# Recognition of a polar helical surface by an antibody Fv

A helical surface rich in charged and amide side chains is already well served by water. Any partner must pay to strip that water away, and has few hydrocarbon side chains against which to recover the cost. This was the problem posed to an antibody Fv by its target, PTS cellobiose transporter subunit IIA.

Target sequence: MNYQDKILKVIIHAGNAKSHIYEALHCAKKGDFKKCDEYMESANEEILEAQKIQTSLINKDAEGKNVEISMLLIHSQDHLMTCLSERNLVKEIIDLRKELKLNK

Starting Fv: VH: EVQLVQSGAEVKKPGASVKVSCKASGYNLLDYIMHWVRQAPGQGLEWIGYIDAQIDMTTYRRKFQGRVTMTADTSTSTVYMELSSLRSEDTAVYYCARDELASLSGALEYWGQGTLVTVSS VL: DVQVTQSPSSLSASVGDRVTITCRSSQSVQDSDGDNYLSWYLHKPGKAPQLLIYEVSKRASGVPDRFSGSGSGTDFTLTISSLQPEDFATYYCQQADDSRLTFGQGTKVEIK

This is the structural model for those sequences.
């Protein structure tokens, strides 16, 4: 897998994860917490694949500075970081909805 | 010289919680995933979950969801696994084991020495 | 969830025997590059598990040549070409799927 293909895969995995995160939120709004958890698990799998690729690129930079910074690389990091931020916030919203359900 | 040193054996009553520590040395805790695996007497190895401290992410086997919490303290290079609402069937040796982020291979070459947790009335 | 089943559950063998243990995954699991993360471990009571084989067929550091792994798809095999006294132990296969791990139930290799 060449350098640009890796960057594009980070974008794709982050996008897939974000889609799963908002599907999980949709399920939580309906009270279907089993399906909600399944979507969050799928999102975590996509995030892990993106992190695997990112870690591979970072390790090469530390070893010999062979990784060139490009606007596409920066864009891929924006996708991954916004995905992580949204995942953390949606997880808190899901937890809150679970607490409210238990208190009813 | 990668080392994983776990906290000592624990005896607990049903319904209590236990928190096992795993201190990592010889590497940066943020560069690897830490798994937890247990073995009950007479049983096989059972995966509990992992923590990824770099992105603040945990994943648990569904059986343990809601009872297990994994945390990391990067300042002390220590990972923790807390298991609540203990039952007698939670009696086991608990291991931490390191996985590589770049491959996500699940090839666990480095293990802690194990922590015996005994749950008895 | 991926399920993993080992066969046999136990076996009796003598020093020098060829031993074969099989592992079957409920579904074929590969990463985005097509790599399969199937590993084999040796485990003795009172000790941490020891990695023997990773990525189906690669020997871990310090593991003797008598251990070999093979397989593809859903069917995998650990072979010990000539059993030694230190090889009497329980063996586990383990499938990784995005770092979610599933261990087989184990195969106990006992002295005949």
């Amino acid at each position: 897998m060449n350098y640009q293909d890796k960057i594009l895969k980070v974008i794709i995995h982050a996008g897939n994860a974000k889609s799963h995160i908002y599907e999980a939120l949709h399920c939580a709004k309906k009270g279907d917490f089993k399906k909600c958890d399944e979507y969050m698990e799928s999102a975590n799998e996509e995030i892990l694949e993106a992190q695997k690729i990112q870690t591979s690129l970072i390790n090469k930079d530390a070893e010999g500075k062979n990784v060139e910074i490009s606007m596409l690389l920066i864009h891929s990091q924006d996708h991954l970081m916004t995905c992580l931020s949204e995942r953390n916030l949606v997880k808190e919203i899901i937890d809150l909805r679970k607490e409210l359900k238990l208190n009813k | 010289e990668v080392q994983l040193v776990q906290s000592g054996a624990e005896v607990k009553k049903p319904g209590a919680s236990v928190k096992v520590s795993c201190k990592a040395s010889g590497y940066n805790l943020l560069d690897y995933i830490m798994h937890w695996v247990r073995q009950a007497p007479g049983q096989g190895l059972e995966w509990i979950g992992y923590i990824d401290a770099q992105i603040d992410m945990t994943t648990y086997r569904r059986k343990f969801q809601g009872r297990v919490t994994m945390t990391a303290d990067t300042s002390t290079s220590t990972v923790y696994m807390e298991l609540s609402s203990l039952r007698s069937e939670d009696t086991a040796v608990y291991y931490c084991a390191r996985d590589e982020l770049a491959s996500l291979s699940g090839a666990l070459e480095y293990w802690g020495q194990g922590t015996l947790v005994t749950v008895s009335s | 969830d991926v399920q993993v089943t080992q066969s046999p559950s136990s076996l009796s063998a003598s020093v020098g025997d060829r031993v074969t243990i099989t592992c079957r995954s409920s579904q074929s699991v590969q990463d985005s590059d097509g790599d399969n993360y199937l590993s084999w471990y040796l485990h003795k009571p009172g000790k941490a598990p020891q990695l023997l084989i990773y990525e189906v067929s690669k020997r871990a550091s310090g593991v003797p040549d008598r251990f070999s792994g093979s397989g593809s798809g859903t069917d995998f095999t650990l072979t010990i070409s000539s059993l030694q006294p230190e090889d009497f132990a329980t063996y586990y296969c383990q499938q990784a799927d995005d770092s979610r791990l599933t261990f087989g139930q184990g195969t106990k290799v006992e002295i005949k």

All structures and outcomes here were computed, so each verdict reflects a predicted interface rather than a measured affinity. Binder residues carry H: or L: for the heavy or light chain, target residues carry no prefix, and numbering is sequential along each chain. Each mutant was compared with the parent sequence, meaning the best design up to that point.

## The heavy- and light-chain loops

The first mutant was H:Asp52→Asn/H:Gln54→Leu, in CDR-H2. The starting Fv could not be placed reliably on the target, so none of its residues had assignable contacts. The substitutions were predicted to make it a less potent binder. The mutant's placement was also uncertain, leaving the result unexplained.

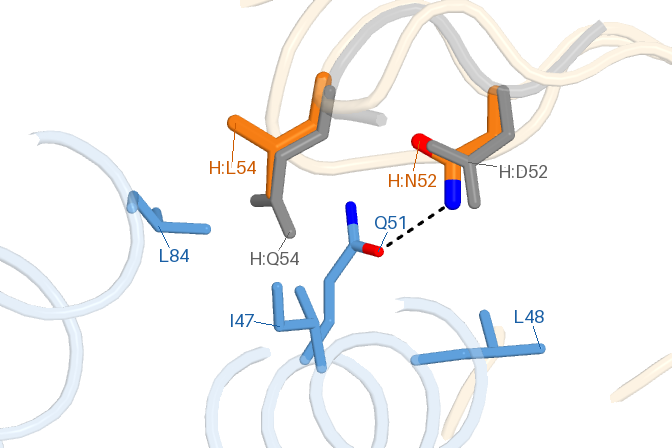
H:Asp52→Asn/H:Gln54→Leu near Ile47, Leu48, Gln51 and Leu84, with the old binder laid onto the new pose, old side chains gray, new ones orange and target residues blue. Each close-up shows one of several predicted models, with close polar atoms joined by dashes; the discussion ignores those that don't recur across predictions.

L:Asp31→Pro replaced an acidic residue in CDR-L1 and was classed as affinity-reducing in the prediction. No dependable binding geometry emerged. Proline removes the charge and restricts the backbone, and either effect might have mattered.

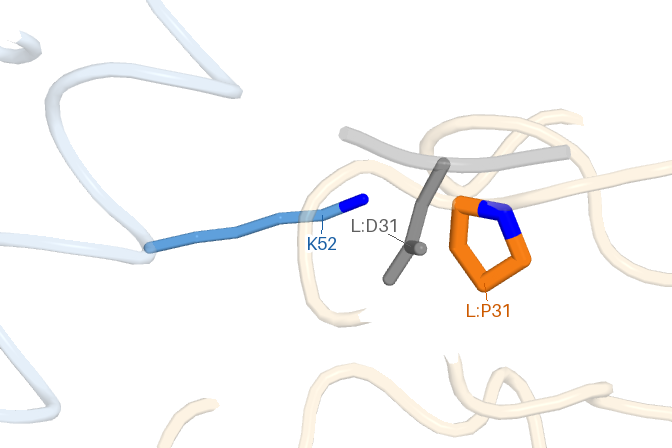
L:Asp31→Pro, shown with target Lys52.

H:Ile55→Val/H:Ser103→Phe shortened a CDR-H2 side chain and put an aromatic ring in CDR-H3. The modelled interface bound worse than that of the parent sequence, and was too poorly defined to show why.

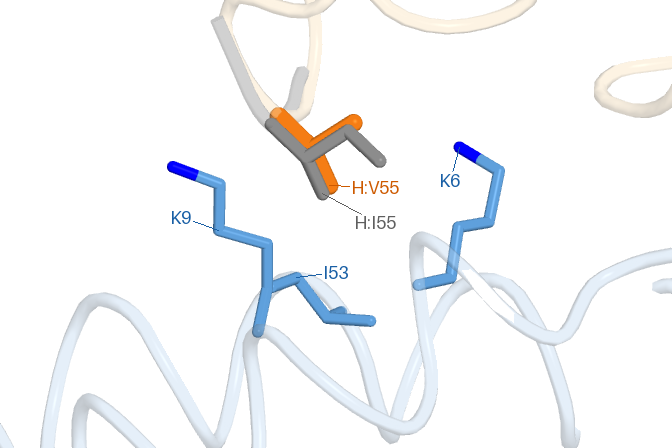
H:Ile55→Val with Lys6, Lys9 and Ile53, the old binder laid onto the new pose.

H:Asp52→Gln/H:Ile55→Asn placed amides at two CDR-H2 positions. Predicted binding went down. With the orientation of the Fv still unresolved, the loss could not be traced to any contact.

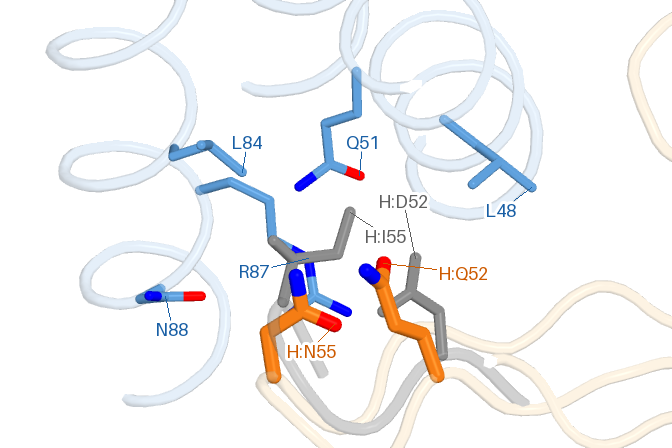
H:Asp52→Gln/H:Ile55→Asn near Leu48, Gln51, Leu84, Arg87 and Asn88, the old binder laid onto the new pose.

L:Asp98→Lys reversed a charge in CDR-L3. Its computed effect was to strengthen binding greatly, and the mutant became the parent sequence. The Fv now took a definite position, with the lysine lying against Glu45 and forming a salt bridge to Glu46. An aspartate among these carboxylates would probably have been repelled, whereas lysine complemented them.

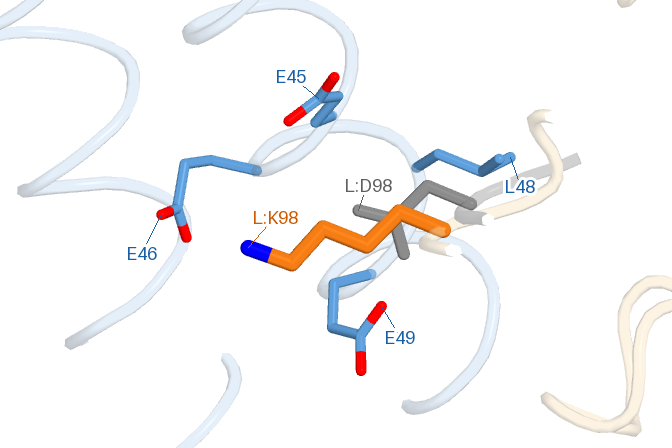
L:Asp98→Lys beside Glu45, Glu46, Leu48 and Glu49.

H:Ile55→Val/L:Lys98→Gln altered that lysine together with an isoleucine that rested on Leu84. The mutant was expected to bind less potently. Valine contacted Gln51 and Leu84 and made a backbone hydrogen bond to Arg87, but glutamine only grazed Glu45, Leu48 and Glu49. Target Lys52 also lost a salt bridge with H:Asp99 and a backbone hydrogen bond with H:Glu100. Removing the positive charge was a plausible cause, although the valine's share could not be separated.

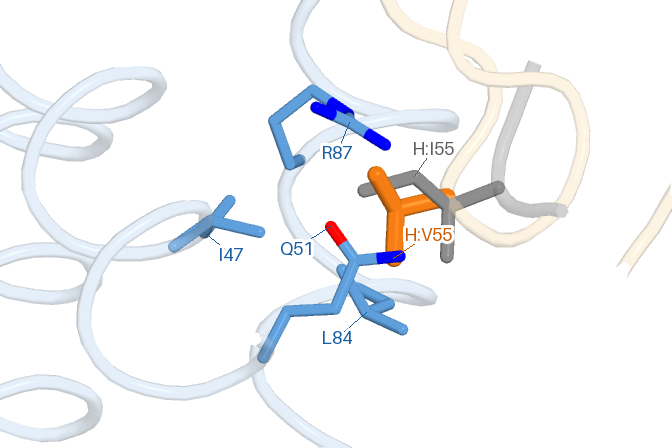
H:Ile55→Val among Ile47, Gln51, Leu84 and Arg87.

In H:Gln54→Lys/H:Glu109→Asp, the outgoing glutamine had hydrogen-bonded to Gln51, while the glutamate had no persistent target contact. The prediction classed the pair as affinity-enhancing, and both substitutions were carried forward. The lysine only brushed Gln51, the aspartate found no steady partner, and L:Ser99 lost its hydrogen bond to Lys52. These contacts did not explain the gain, though added positive charge may have suited a glutamate-rich site.

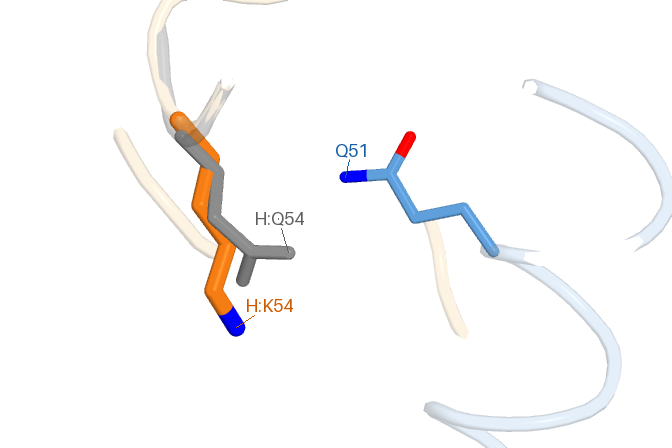
H:Gln54→Lys next to target Gln51.

## CDR-H3, CDR-L3 and the middle of the site

H:Leu101→Ser exchanged a CDR-H3 leucine that lay against Gln51 and Thr55 for a small polar residue. Predicted binding fell sharply, and the Fv no longer settled into a reliable position. The leucine probably supplied a close nonpolar fit, since even polar residues such as glutamine and threonine offer carbon surfaces for packing.

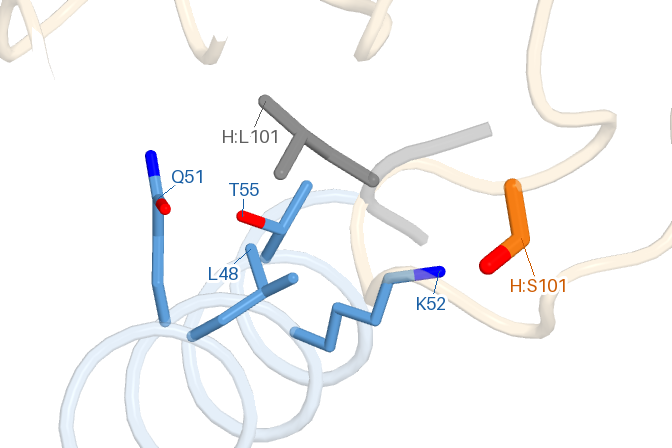
H:Leu101→Ser with Leu48, Gln51, Lys52 and Thr55, the mutant laid onto the earlier design's pose.

H:Leu101→Tyr/L:Arg100→Tyr changed the same leucine and an arginine that formed salt bridges with Glu41 and Glu45. For this mutant, the interface was predicted to bind far worse, and its geometry became uncertain. A poorly fitting ring, the loss of the ion pairs, or both could have been responsible.

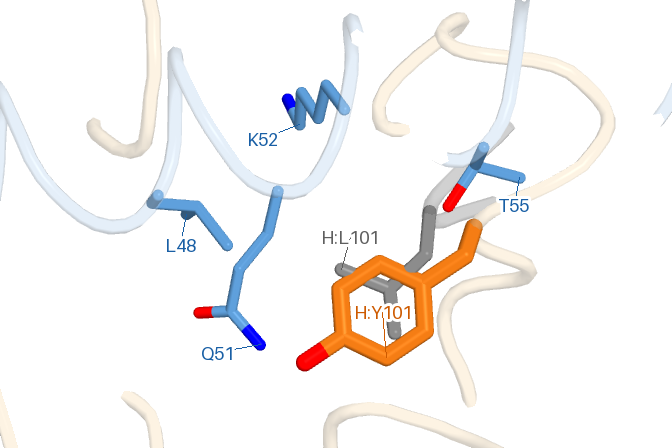
H:Leu101→Tyr with Leu48, Gln51, Lys52 and Thr55.

H:Glu100→Asp/L:Ser99→Gly shortened two residues. The glutamate had made a backbone hydrogen bond to Lys52, and the serine had rested against Leu48. Computed binding went up, and this mutant became the parent sequence. The aspartate had no lasting contact, the glycine scarcely reached Leu48, and H:Ser103 lost a backbone hydrogen bond to Lys52. The contacts thus offered no explanation, and easier loop geometry remained only a conjecture.

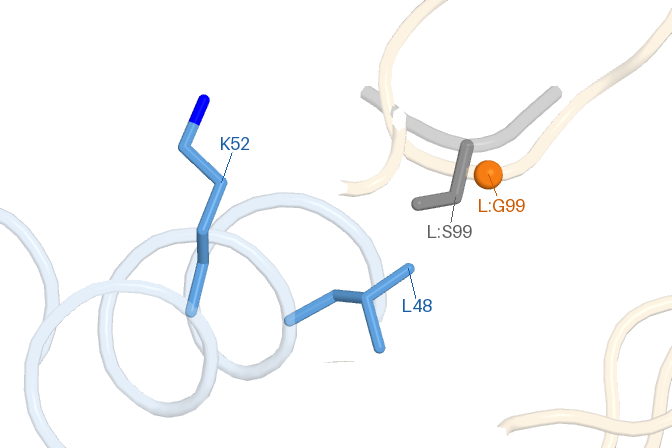
L:Ser99→Gly near Leu48 and Lys52.

H:Asp52→Thr/H:Leu101→His replaced an aspartate hydrogen-bonded to Gln51, along with the leucine covering Gln51 and Thr55. The predicted effect was to weaken binding greatly. Threonine made only glancing contact with Leu48, and histidine lay on Leu48 and Gln51 but not Thr55. Every replacement of H:Leu101 had fared badly, suggesting a need for its aliphatic shape, although only serine was tested alone.

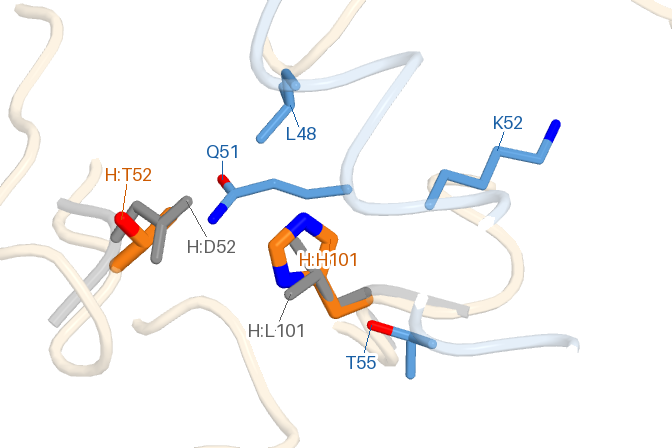
H:Asp52→Thr/H:Leu101→His facing Leu48, Gln51, Lys52 and Thr55.

## CDR-H2 along the helix and CDR-L1 at the amino terminus

In H:Thr59→Arg/L:Asp33→Glu, the original threonine had hydrogen-bonded to Asn44 and the aspartate had touched Met1. The mutant was modelled as less potent at binding than the parent sequence. Glutamate kept the Met1 contact, arginine lay on Asn44 and paired with Glu41 and Glu45, and H:Ser103 regained its backbone bond to Lys52. However, the salt bridges from H:Arg62 to Glu41 and from L:Arg100 to Glu45 disappeared, as did the backbone hydrogen bond from H:Thr58 to Asn44. The new arginine apparently competed for carboxylates that already had partners.

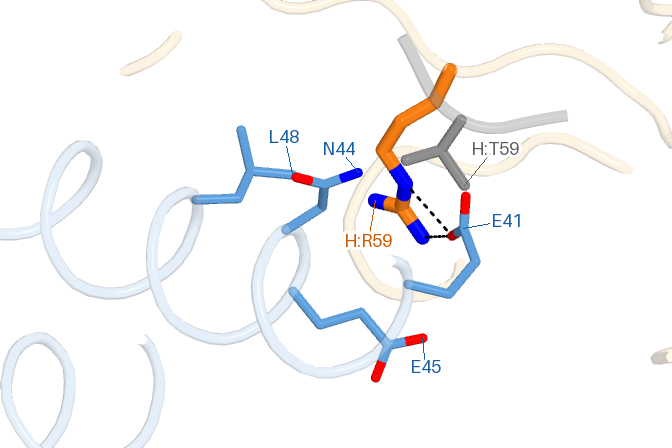
H:Thr59→Arg with Glu41, Asn44, Glu45 and Leu48.

L:Asp33→Pro/L:Arg100→Asp changed the residue against Met1 and the arginine paired with Glu41 and Glu45. It was computed to be strongly affinity-reducing, and no trustworthy placement remained. An acid facing these glutamates was the likeliest cause, though the proline may have contributed.

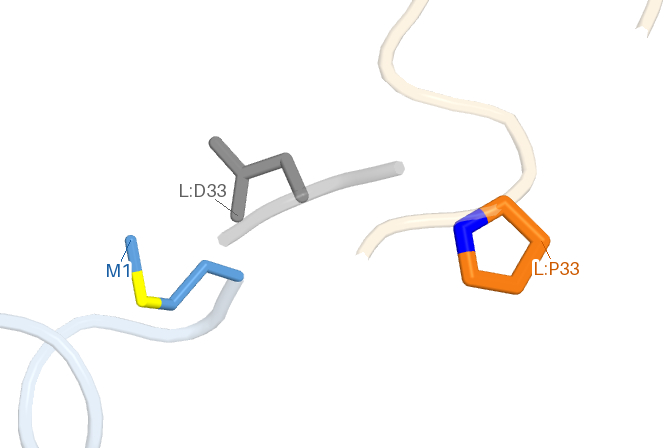
L:Asp33→Pro beside Met1, the mutant laid onto the earlier design's pose.

H:Asp52→Leu/L:Gly99→Ser replaced the aspartate bonded to Gln51 and restored serine where glycine skimmed Leu48. The resulting interface bound worse in the prediction. Leucine rested on Gln51, serine hardly met Leu48, and H:Lys54 gained hydrogen bonds to target Gln51 and Gln54. Meanwhile H:Tyr50 left Leu48, and both H:Thr58 and H:Thr59 lost their bonds to Asn44. This suggested a shift of CDR-H2 that cost more than the new contacts returned.

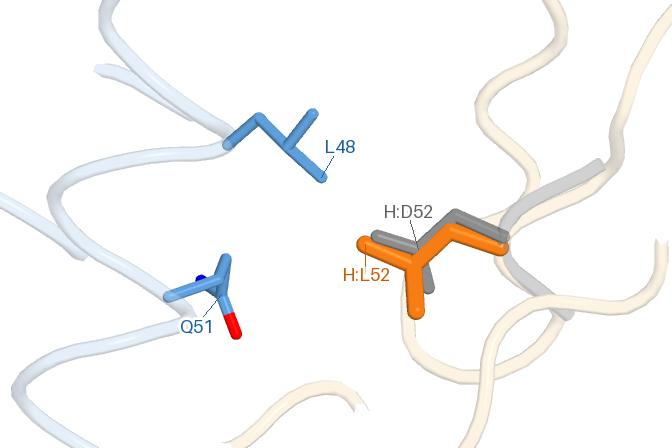
H:Asp52→Leu near Leu48 and Gln51.

H:Met57→Tyr replaced a methionine nestled among Asn44, Ile47, Leu48 and Arg87. What this did to modelled binding was weaken it severely. Tyrosine hydrogen-bonded to Glu41 and still touched Asn44 and Leu48, but no longer Ile47 or Arg87. Again H:Tyr50 lost Leu48, and H:Thr58 and H:Thr59 lost their bonds to Asn44. The rigid ring probably could not follow a surface that flexible methionine fitted, and displaced its neighbours.

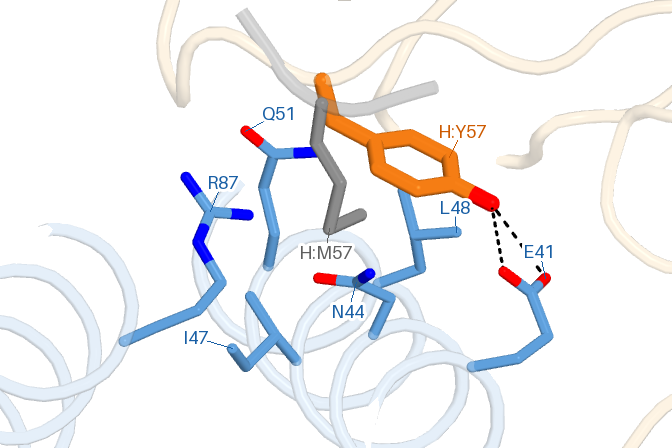
H:Met57→Tyr among Glu41, Asn44, Ile47, Leu48, Gln51 and Arg87.

## The interface as a whole

The best design combined H:Gln54→Lys/H:Glu100→Asp/H:Glu109→Asp with L:Asp98→Lys/L:Ser99→Gly. It was predicted to bind far better than the starting Fv, through a confidently modelled interface.

Final Fv: VH: EVQLVQSGAEVKKPGASVKVSCKASGYNLLDYIMHWVRQAPGQGLEWIGYIDAKIDMTTYRRKFQGRVTMTADTSTSTVYMELSSLRSEDTAVYYCARDDLASLSGALDYWGQGTLVTVSS VL: DVQVTQSPSSLSASVGDRVTITCRSSQSVQDSDGDNYLSWYLHKPGKAPQLLIYEVSKRASGVPDRFSGSGSGTDFTLTISSLQPEDFATYYCQQADKGRLTFGQGTKVEIK

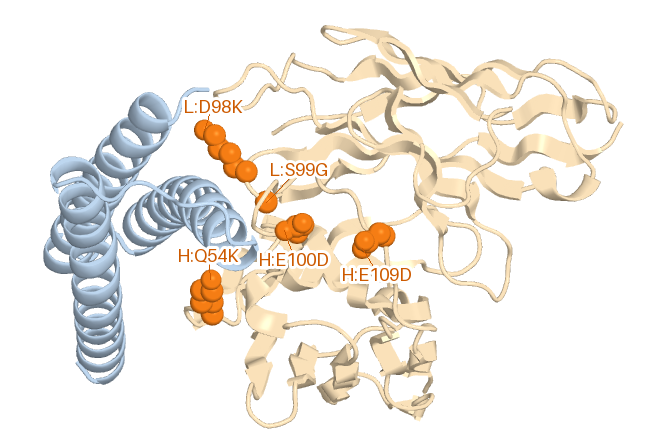
The final complex, with the target pale blue, the binder pale orange and side chains that differ from the start as orange spheres.

The predictions favored positive charge opposite the target's glutamates. In the final model L:Lys98 lay along Glu45 and Glu49, L:Arg100 paired with Glu41 and Glu45, and framework H:Arg62 paired with Glu41. With the charges the other way round, L:Asp31 met Lys52. Of the retained substitutions, only L:Asp98→Lys was tested alone.

In the middle of the site, they favored nonaromatic hydrophobic side chains at H:Met57 and H:Leu101, accompanied by packing from H:Tyr50, H:Ile55, H:Ala102 and H:Leu104. Short polar groups served the target's amides, with H:Asp52 bonding to Gln51, and H:Thr59 and the H:Thr58 backbone to Asn44.

The predictions disfavored an acid at L:98, proline at L:31, serine at H:101 and tyrosine at H:57. On the weaker evidence of paired substitutions, they also disfavored rings at H:101, loss of the cation at L:98 or L:100, replacement of H:Asp52, and an extra arginine at H:59. New salt bridges and hydrogen bonds did not improve predicted binding when they came at the expense of the network around Asn44.